Changing a minibinder against an NADH dehydrogenase

The binder covers a mostly helical surface of an NADH dehydrogenase from unclassified Candidatus Gracilibacteria, where aromatic and aliphatic side chains lie among lysines and arginines. All structures and binding changes described here are computed predictions, and none has been measured.

Target sequence: MQKIIKVCTGKRCSEKFSGYIIKRLEADKKFYHYDENIKIEPSACMGRCENGPNVNFDDEVIGQQNPIKSSEILRKKIEEWKKSN

Starting binder, 93 residues: QNYFERLEKAKDKLMKADMEFLEKASKKYSPSEVDRLLKPFDKALDAFLNYLDDLKAYAKKGEEKEFMRLYNKAENKMDEAQMMIAELMAMLN

Here is the predicted structure of the unmutated complex.
Amino acid sequence: MQKIIKVCTGKRCSEKFSGYIIKRLEADKKFYHYDENIKIEPSACMGRCENGPNVNFDDEVIGQQNPIKSSEILRKKIEEWKKSN
Amino acid sequence: QNYFERLEKAKDKLMKADMEFLEKASKKYSPSEVDRLLKPFDKALDAFLNYLDDLKAYAKKGEEKEFMRLYNKAENKMDEAQMMIAELMAMLN
């Protein structure tokens, strides 16, 4: 089952960070050999935009993201997901 | 104000350089080795981005003394990150 990562690209969530977050996560999933198991999508506002940018890591929304924070979370998630599979 | 312009330009350049190093280094090094090499730079960049966000919050309050303190901290981390990425890019040559 493919994991879905949604990156908020709404106006309230910074367009600059959202674009960089997407690019960093695309690189990370390939880099950790998990590319086919993850789909990264832009998303409309997820709520709590004042805590943005928000990223949904499958079923966990985490706010105040930047490319570095999101990359670290994804790495940990991939380790967890590999163990569950 | 112009205080943010310099920092915002540096932010964009640093994030682009991060992606460029990741792409180029992936052709030469394993994932774990690239992660290890990037870690100090990513840490400095994360700190810079955090300070920049704090500065935006303080600009709304108009508290000049605290704004300048945060500005100096952001500038220091910007300088650290710029130096680190330059060293990392030199390693690829």

The binder's first helix lays Lys11, Met15 and Met19 across a target patch that includes Phe17, Tyr20 and Arg24. Its second helix runs from the target's Phe31 and Tyr32 to Asn66, Ile68 and Lys69. Each round alters the best design so far, called the template, and is compared with it. Changes are always to binder residues.

Round 1. In the Leu38Pro/Asp46Glu/Leu49Phe variant, predicted recognition of the target is poorer than in the template. Leu38 has no steady contact, but Asp46 bonds to the target's Asn66 and Lys69, and Leu49 rests on its Phe17 and Asn66. The variant cannot be placed reliably, so its contacts are unknown. A proline could distort the second helix, though either of the other changes may share the blame.

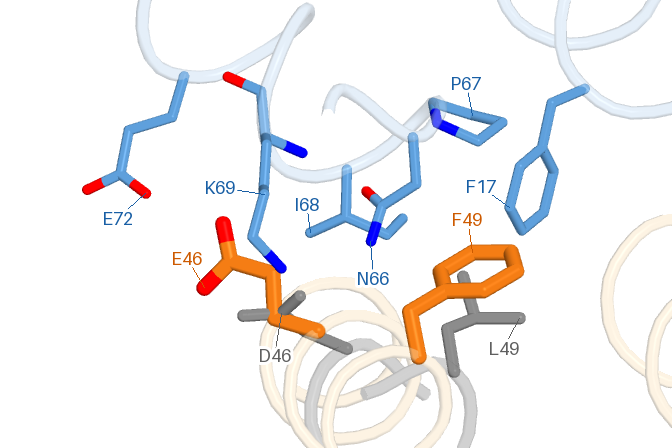
Leu49Phe and Asp46Glu overlaid on the template's pose near the target's Phe17, Asn66 and Lys69, with old side chains gray, new ones orange and target residues blue. Each close-up shows one of several predicted models, with close polar atoms joined by dashes; the text goes by what most predictions agree on, which may be fewer bonds.

Round 2. With Leu22Arg applied, binding to the target is presumably enhanced. On the first helix, Leu22 only grazes the target's Arg24, Ala27 and Asp28. The arginine sits close to Arg24, a like charge, so its own contacts do not explain the gain. Elsewhere, binder Asp35 settles against the target's Tyr32, while binder Ser26 leaves Phe31. This variant becomes the template.

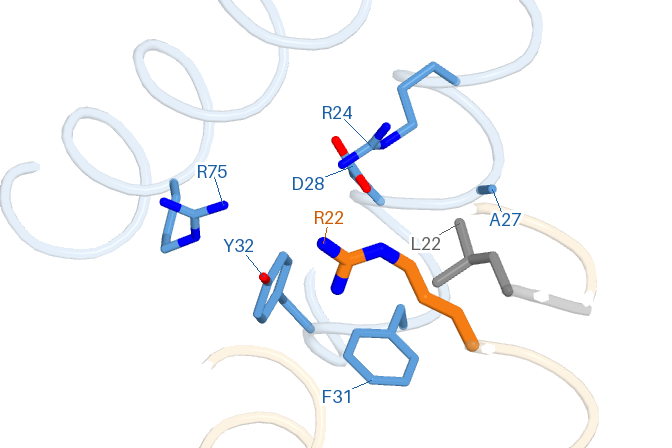
Leu22Arg beside the target's Arg24, Ala27 and Asp28.

Round 3. Asp18Tyr/Val34Thr/Asp42Leu is likely to be strongly detrimental to binding. In the template, both aspartates form salt bridges with the target's Arg24, and Val34 lies against its Phe31. No dependable pose emerges for the variant. Taking both acidic partners from Arg24 is a plausible cause, but putting a polar threonine beside an aromatic ring may also cost something.

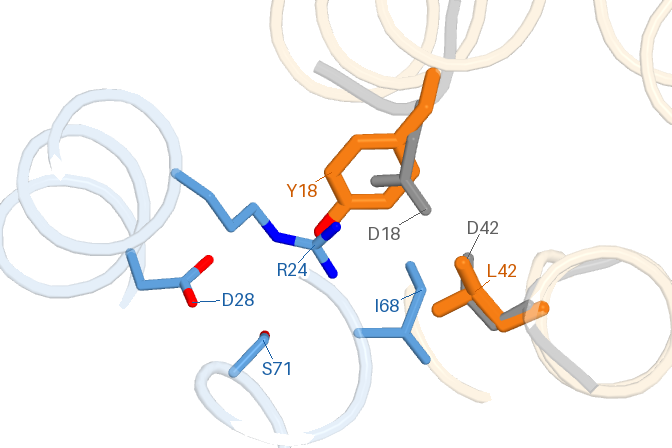
Asp42Leu and Asp18Tyr overlaid on the template's pose near the target's Arg24 and Ile68.

Round 4. The predicted binding call for Arg22Gln/Pro31Val/Asp35Phe is a large loss. Besides replacing the arginine near the target's Arg24, it alters Pro31, which touches the target's Phe31 and Tyr32, and Asp35, which hydrogen-bonds to Tyr32 and pairs with Arg75. The variant's position is uncertain. Phenylalanine can make neither of the aspartate's polar bonds, which may account for part of the drop.

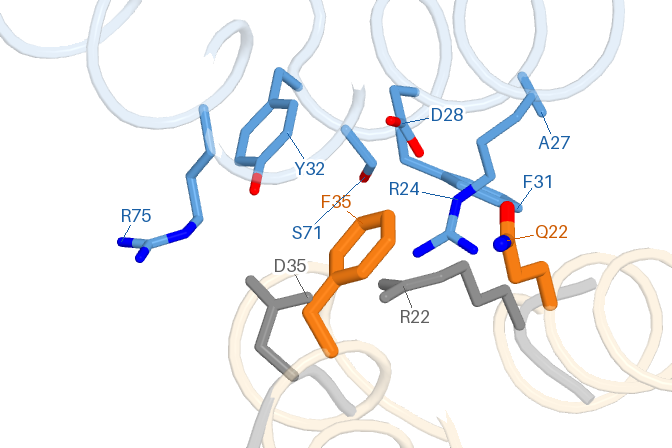
Asp35Phe and Arg22Gln near the target's Phe31, Tyr32 and Arg75.

Round 5. Under the Asp12Lys/Asp18Met/Arg22Lys variant, interaction with the target is expected to be heavily disfavoured. Asp12 hydrogen-bonds to the target's Tyr20 and Asp18 pairs with its Arg24, while the change at 22 keeps a positive charge. Again there is no trustworthy pose. Losing two acids and adding a lysine makes the first helix more positive, which probably suits this basic surface poorly.

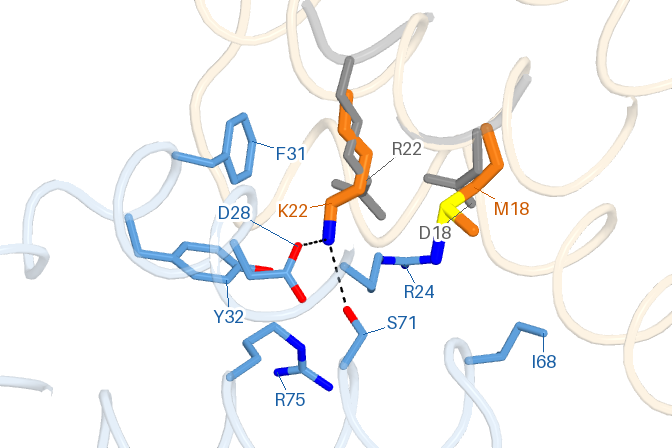
Arg22Lys and Asp18Met near the target's Arg24, Asp28 and Phe31.

Round 6. In the Asp46Leu variant, modelled recognition of the target is far poorer than in the template. From the second helix, Asp46 hydrogen-bonds to the target's Asn66, leans on Ile68 and forms a salt bridge with Lys69. With leucine, the complex has no well-defined arrangement. This single change isolates the position and suggests that hydrophobic bulk cannot replace the carboxylate's polar bonds.

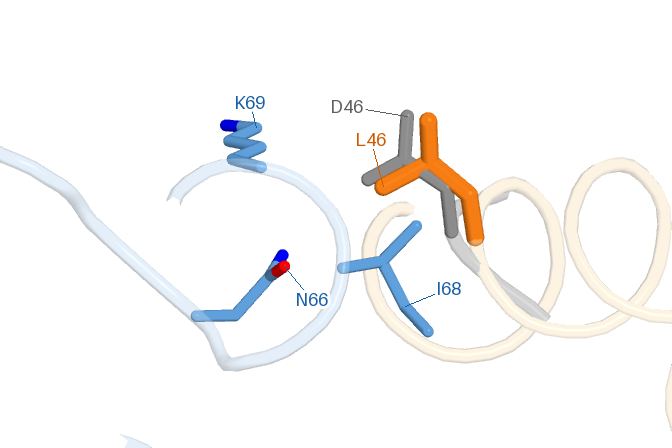
Asp46Leu beside the target's Asn66, Ile68 and Lys69.

Round 7. With Leu49Trp/Lys60Arg/Asn72Arg applied, binding is presumably stronger. Leu49 touches the target's Phe17 and Asn66, and the larger tryptophan keeps both while reaching Tyr20 and Pro67. Positions 60 and 72 have no steady contact before or after, so the indole ring is the likeliest contributor, although it is not tested alone. Binder Met19 also gains the target's Ala27, while binder Asp42 loses its salt bridge to Arg24. All three changes enter the template.

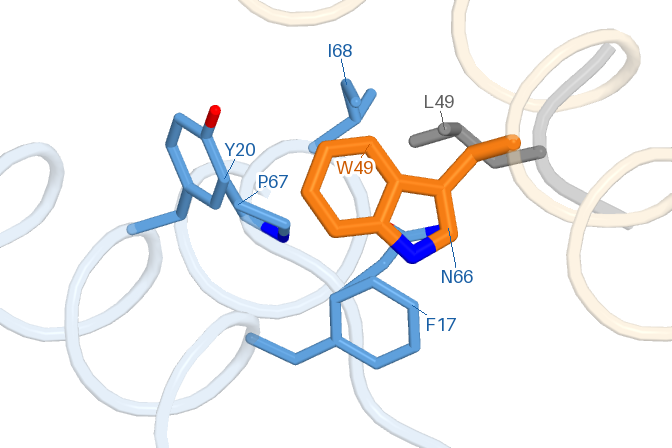
Leu49Trp among the target's Phe17, Tyr20, Asn66 and Pro67.

Round 8. Asp18Lys/Leu45His/Asp46Asn is likely to be detrimental to binding. Lys18 puts a positive charge beside the target's Arg24, where the aspartate makes a salt bridge. His45 still meets the target's Ile68, as the leucine does. Asn46 keeps the hydrogen bond to the target's Asn66 but gives up the charge pairing with Lys69. The two lost salt bridges offer a reasonable explanation, consistent with earlier rounds that replace these aspartates.

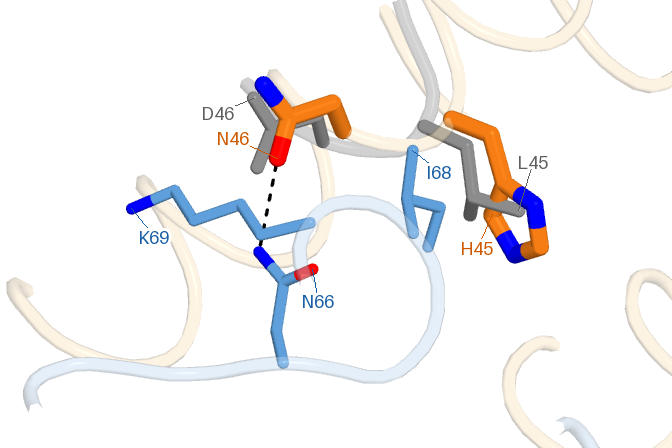
Asp46Asn and Leu45His against the target's Asn66, Ile68 and Lys69.

Round 9. The computed binding call for Asp12Ile/Asp42Ile/Lys56Leu is a loss. Ile12 stays against the target's Tyr20 but cannot hydrogen-bond to it, and Ile42 merely brushes Ile68, on which the aspartate rests. Leu56 removes a like-charge approach to the target's Lys16 without making a steady contact. Binder Trp49 also trades the target's Phe17 for Ile68. Any relief from repulsion seems to be outweighed by the lost contacts.

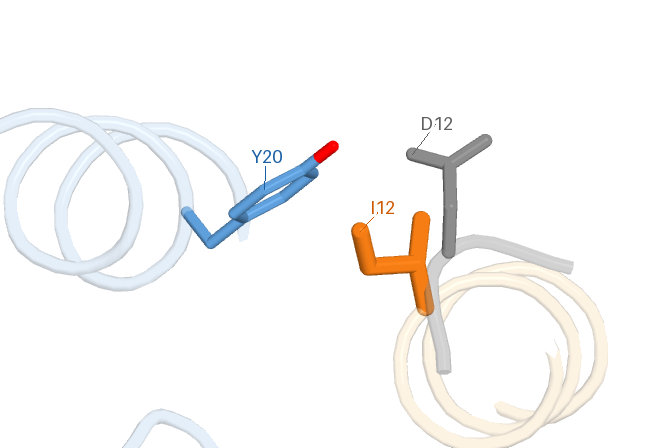
Asp12Ile beside the target's Tyr20.

Round 10. Under the Lys11Ala variant, interaction with the target is predicted to be essentially unaffected. Lys11 lies against the target's Tyr20, whereas the alanine has no steady contact. Binder Leu52 picks up the target's Phe17, and binder Asp12 loses its hydrogen bond to Tyr20. The long lysine side chain appears dispensable, and the template stays as it is.

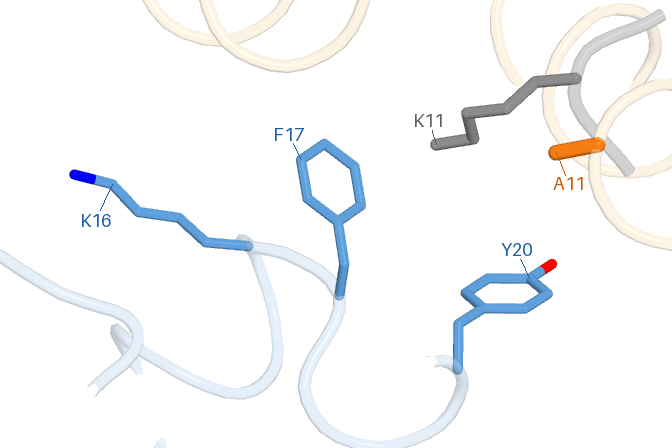
Lys11Ala near the target's Lys16, Phe17 and Tyr20.

Round 11. In the Lys11Ala/Pro31Gln/Leu52Ala variant, predicted recognition of the target is greatly improved. Gln31 keeps the proline's contacts with the target's Phe31 and Tyr32 and adds a hydrogen bond to the Phe31 backbone. Ala11 now touches the target's Tyr20, and Ala52, replacing a leucine with no steady contact, skims Phe17. Binder Phe4 and Glu8 also reach Phe17, and Glu8 makes a backbone hydrogen bond with Tyr20, so the smaller side chains may let the first helix settle differently. Since Lys11Ala alone is neutral, the gain appears to need at least one of the other changes. All three are carried forward.

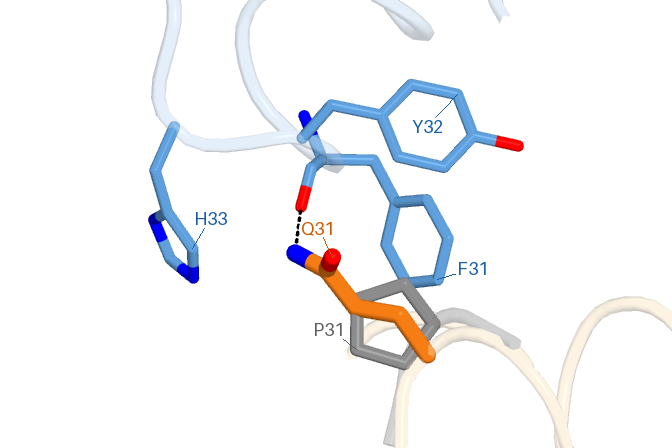
Pro31Gln against the target's Phe31, Tyr32 and His33.

Round 12. With Arg22Gln/Ser32Glu/Asp53Ile applied, binding is presumably maintained. Gln22 lies on the target's Phe31, as the arginine now does, without the like charge near Arg24. Position 32 stays out of contact, and Ile53 keeps the aspartate's contact with the target's Lys16 while adding Pro53. Binder Gln31 loses its backbone hydrogen bond, so small gains and losses may cancel. The template is unchanged.

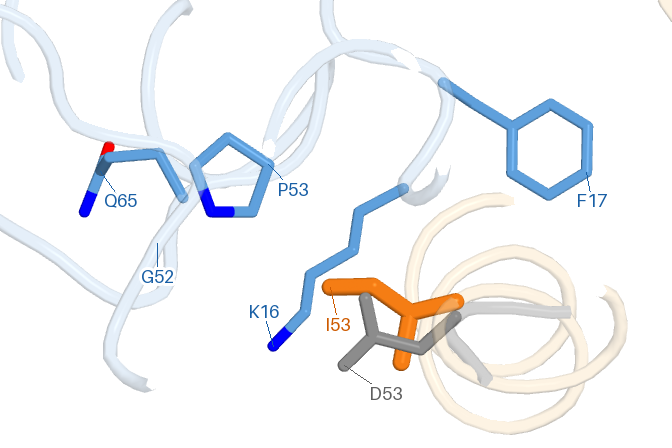
Asp53Ile near the target's Lys16, Phe17 and Pro53.

Round 13. Ala11Ser/Arg22Glu/Leu45Gln is likely to weaken binding. Glu22 keeps the contact with the target's Phe31 and forms a salt bridge with Arg75, and Gln45 takes the leucine's place on Ile68. Ser11, however, hardly reaches the target's Tyr20, and binder Glu8 and Asp12 both lose their hydrogen bonds to that residue. The new salt bridge apparently cannot offset a looser hold around Tyr20.

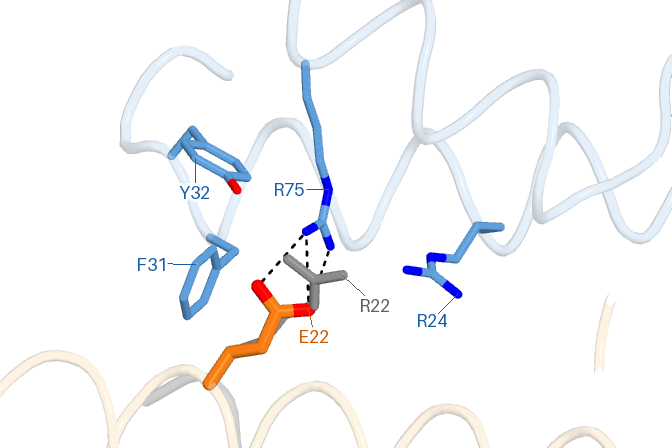
Arg22Glu near the target's Arg24, Phe31 and Arg75, with the template overlaid on the variant's pose.

Round 14. The modelled binding call for Asp35Ser/Asp46Gly/Asp53Trp is a loss. Trp53 extends beyond the target's Lys16 to Pro53 and Gln64. Ser35 gives up the hydrogen bond to the target's Tyr32, and Gly46 forfeits the bonds to Asn66 and Lys69, while binder Asn50 switches its hydrogen bond from Lys69 to Asn66. Extra aromatic contact does not seem to compensate for the missing polar anchors.

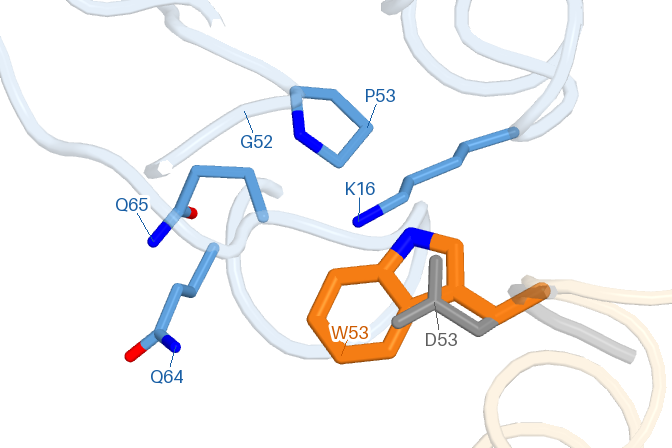
Asp53Trp beside the target's Lys16, Pro53 and Gln64.

Round 15. Under the Arg22Leu variant, interaction with the target is expected to be strongly disfavoured. Leucine still touches the target's Phe31 and removes the like charge near Arg24, yet farther along the helix binder Phe4 slips off the target's Phe17 and Glu8 off Tyr20. The local contacts do not explain so large a drop. Together with round 2, however, this reversal shows a predicted preference for arginine over leucine in two different templates.

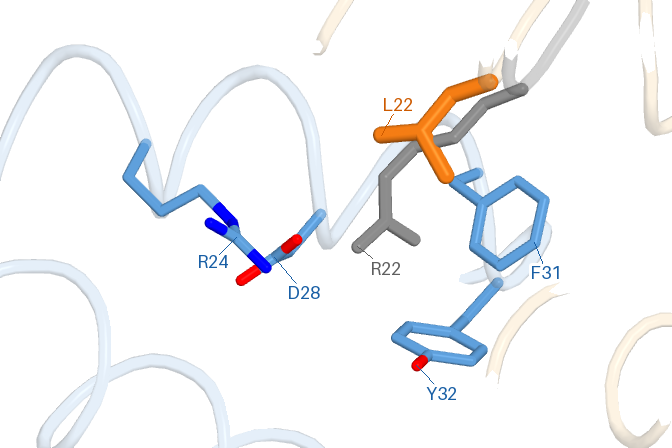
Arg22Leu among the target's Arg24, Asp28, Phe31 and Tyr32.

Round 16. In the Glu8Gln/Asp53Ser/Ala57Glu variant, predicted recognition of the target is about equal to that of the template. Gln8 retains the packing and backbone hydrogen bond with the target's Tyr20 but leaves Phe17. Ser53 only grazes the target's Lys16, and position 57 moves from a faint contact with the target's Glu15 to one with Lys16. These positions seem tolerant, and the changes are not kept.

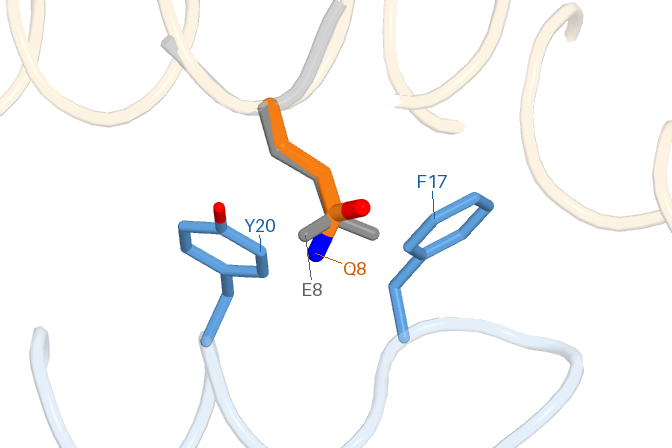
Glu8Gln beside the target's Phe17 and Tyr20.

The best design is the round 11 template, which carries Lys11Ala/Leu22Arg/Pro31Gln/Leu49Trp/Leu52Ala/Lys60Arg/Asn72Arg. It is predicted to bind far better than the starting design, and its interface is modelled with confidence.

Final sequence: QNYFERLEKAADKLMKADMEFREKASKKYSQSEVDRLLKPFDKALDAFWNYADDLKAYARKGEEKEFMRLYRKAENKMDEAQMMIAELMAMLN

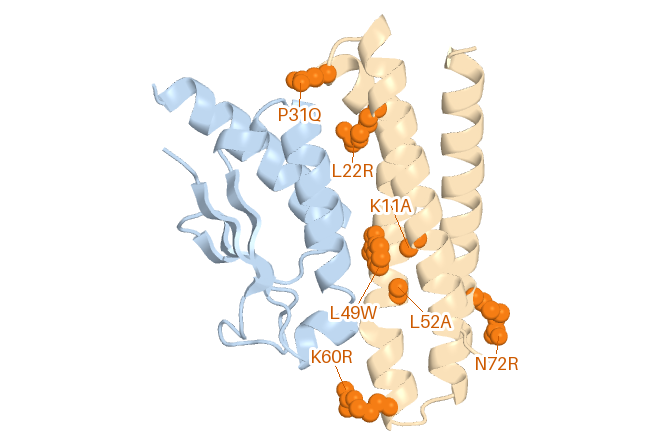
The whole final complex, with the target pale blue, the binder pale orange and the side chains that differ from the start as orange spheres.

The predictions favour a binder that covers both aromatic patches and brings acids to the basic residues between them. At the target's Phe17 and Tyr20, that means a large ring at binder position 49, a hydrogen-bonding Asp12 and room for Phe4 and Glu8 to approach, with alanines at 11 and 52 in the best design. At the target's Phe31 and Tyr32, it means nonpolar Val34 flanked by the hydrogen-bonding Gln31 and Asp35. Binder position 22 does best with a long polar side chain: arginine is supported by single changes, and glutamine is tolerated in one combination.

The clearest anchor is binder Asp46, facing the target's Asn66 and Lys69, since every variant that replaces it fares worse. The predictions also favour keeping binder Asp18 and Asp42 near the target's Arg24, and Leu45 on Ile68, though these are only tested in combinations. Binder position 53 appears more permissive. The changes to avoid are leucine at 22, hydrophobic or basic replacements for the anchoring aspartates, and probably proline in the middle of the second helix.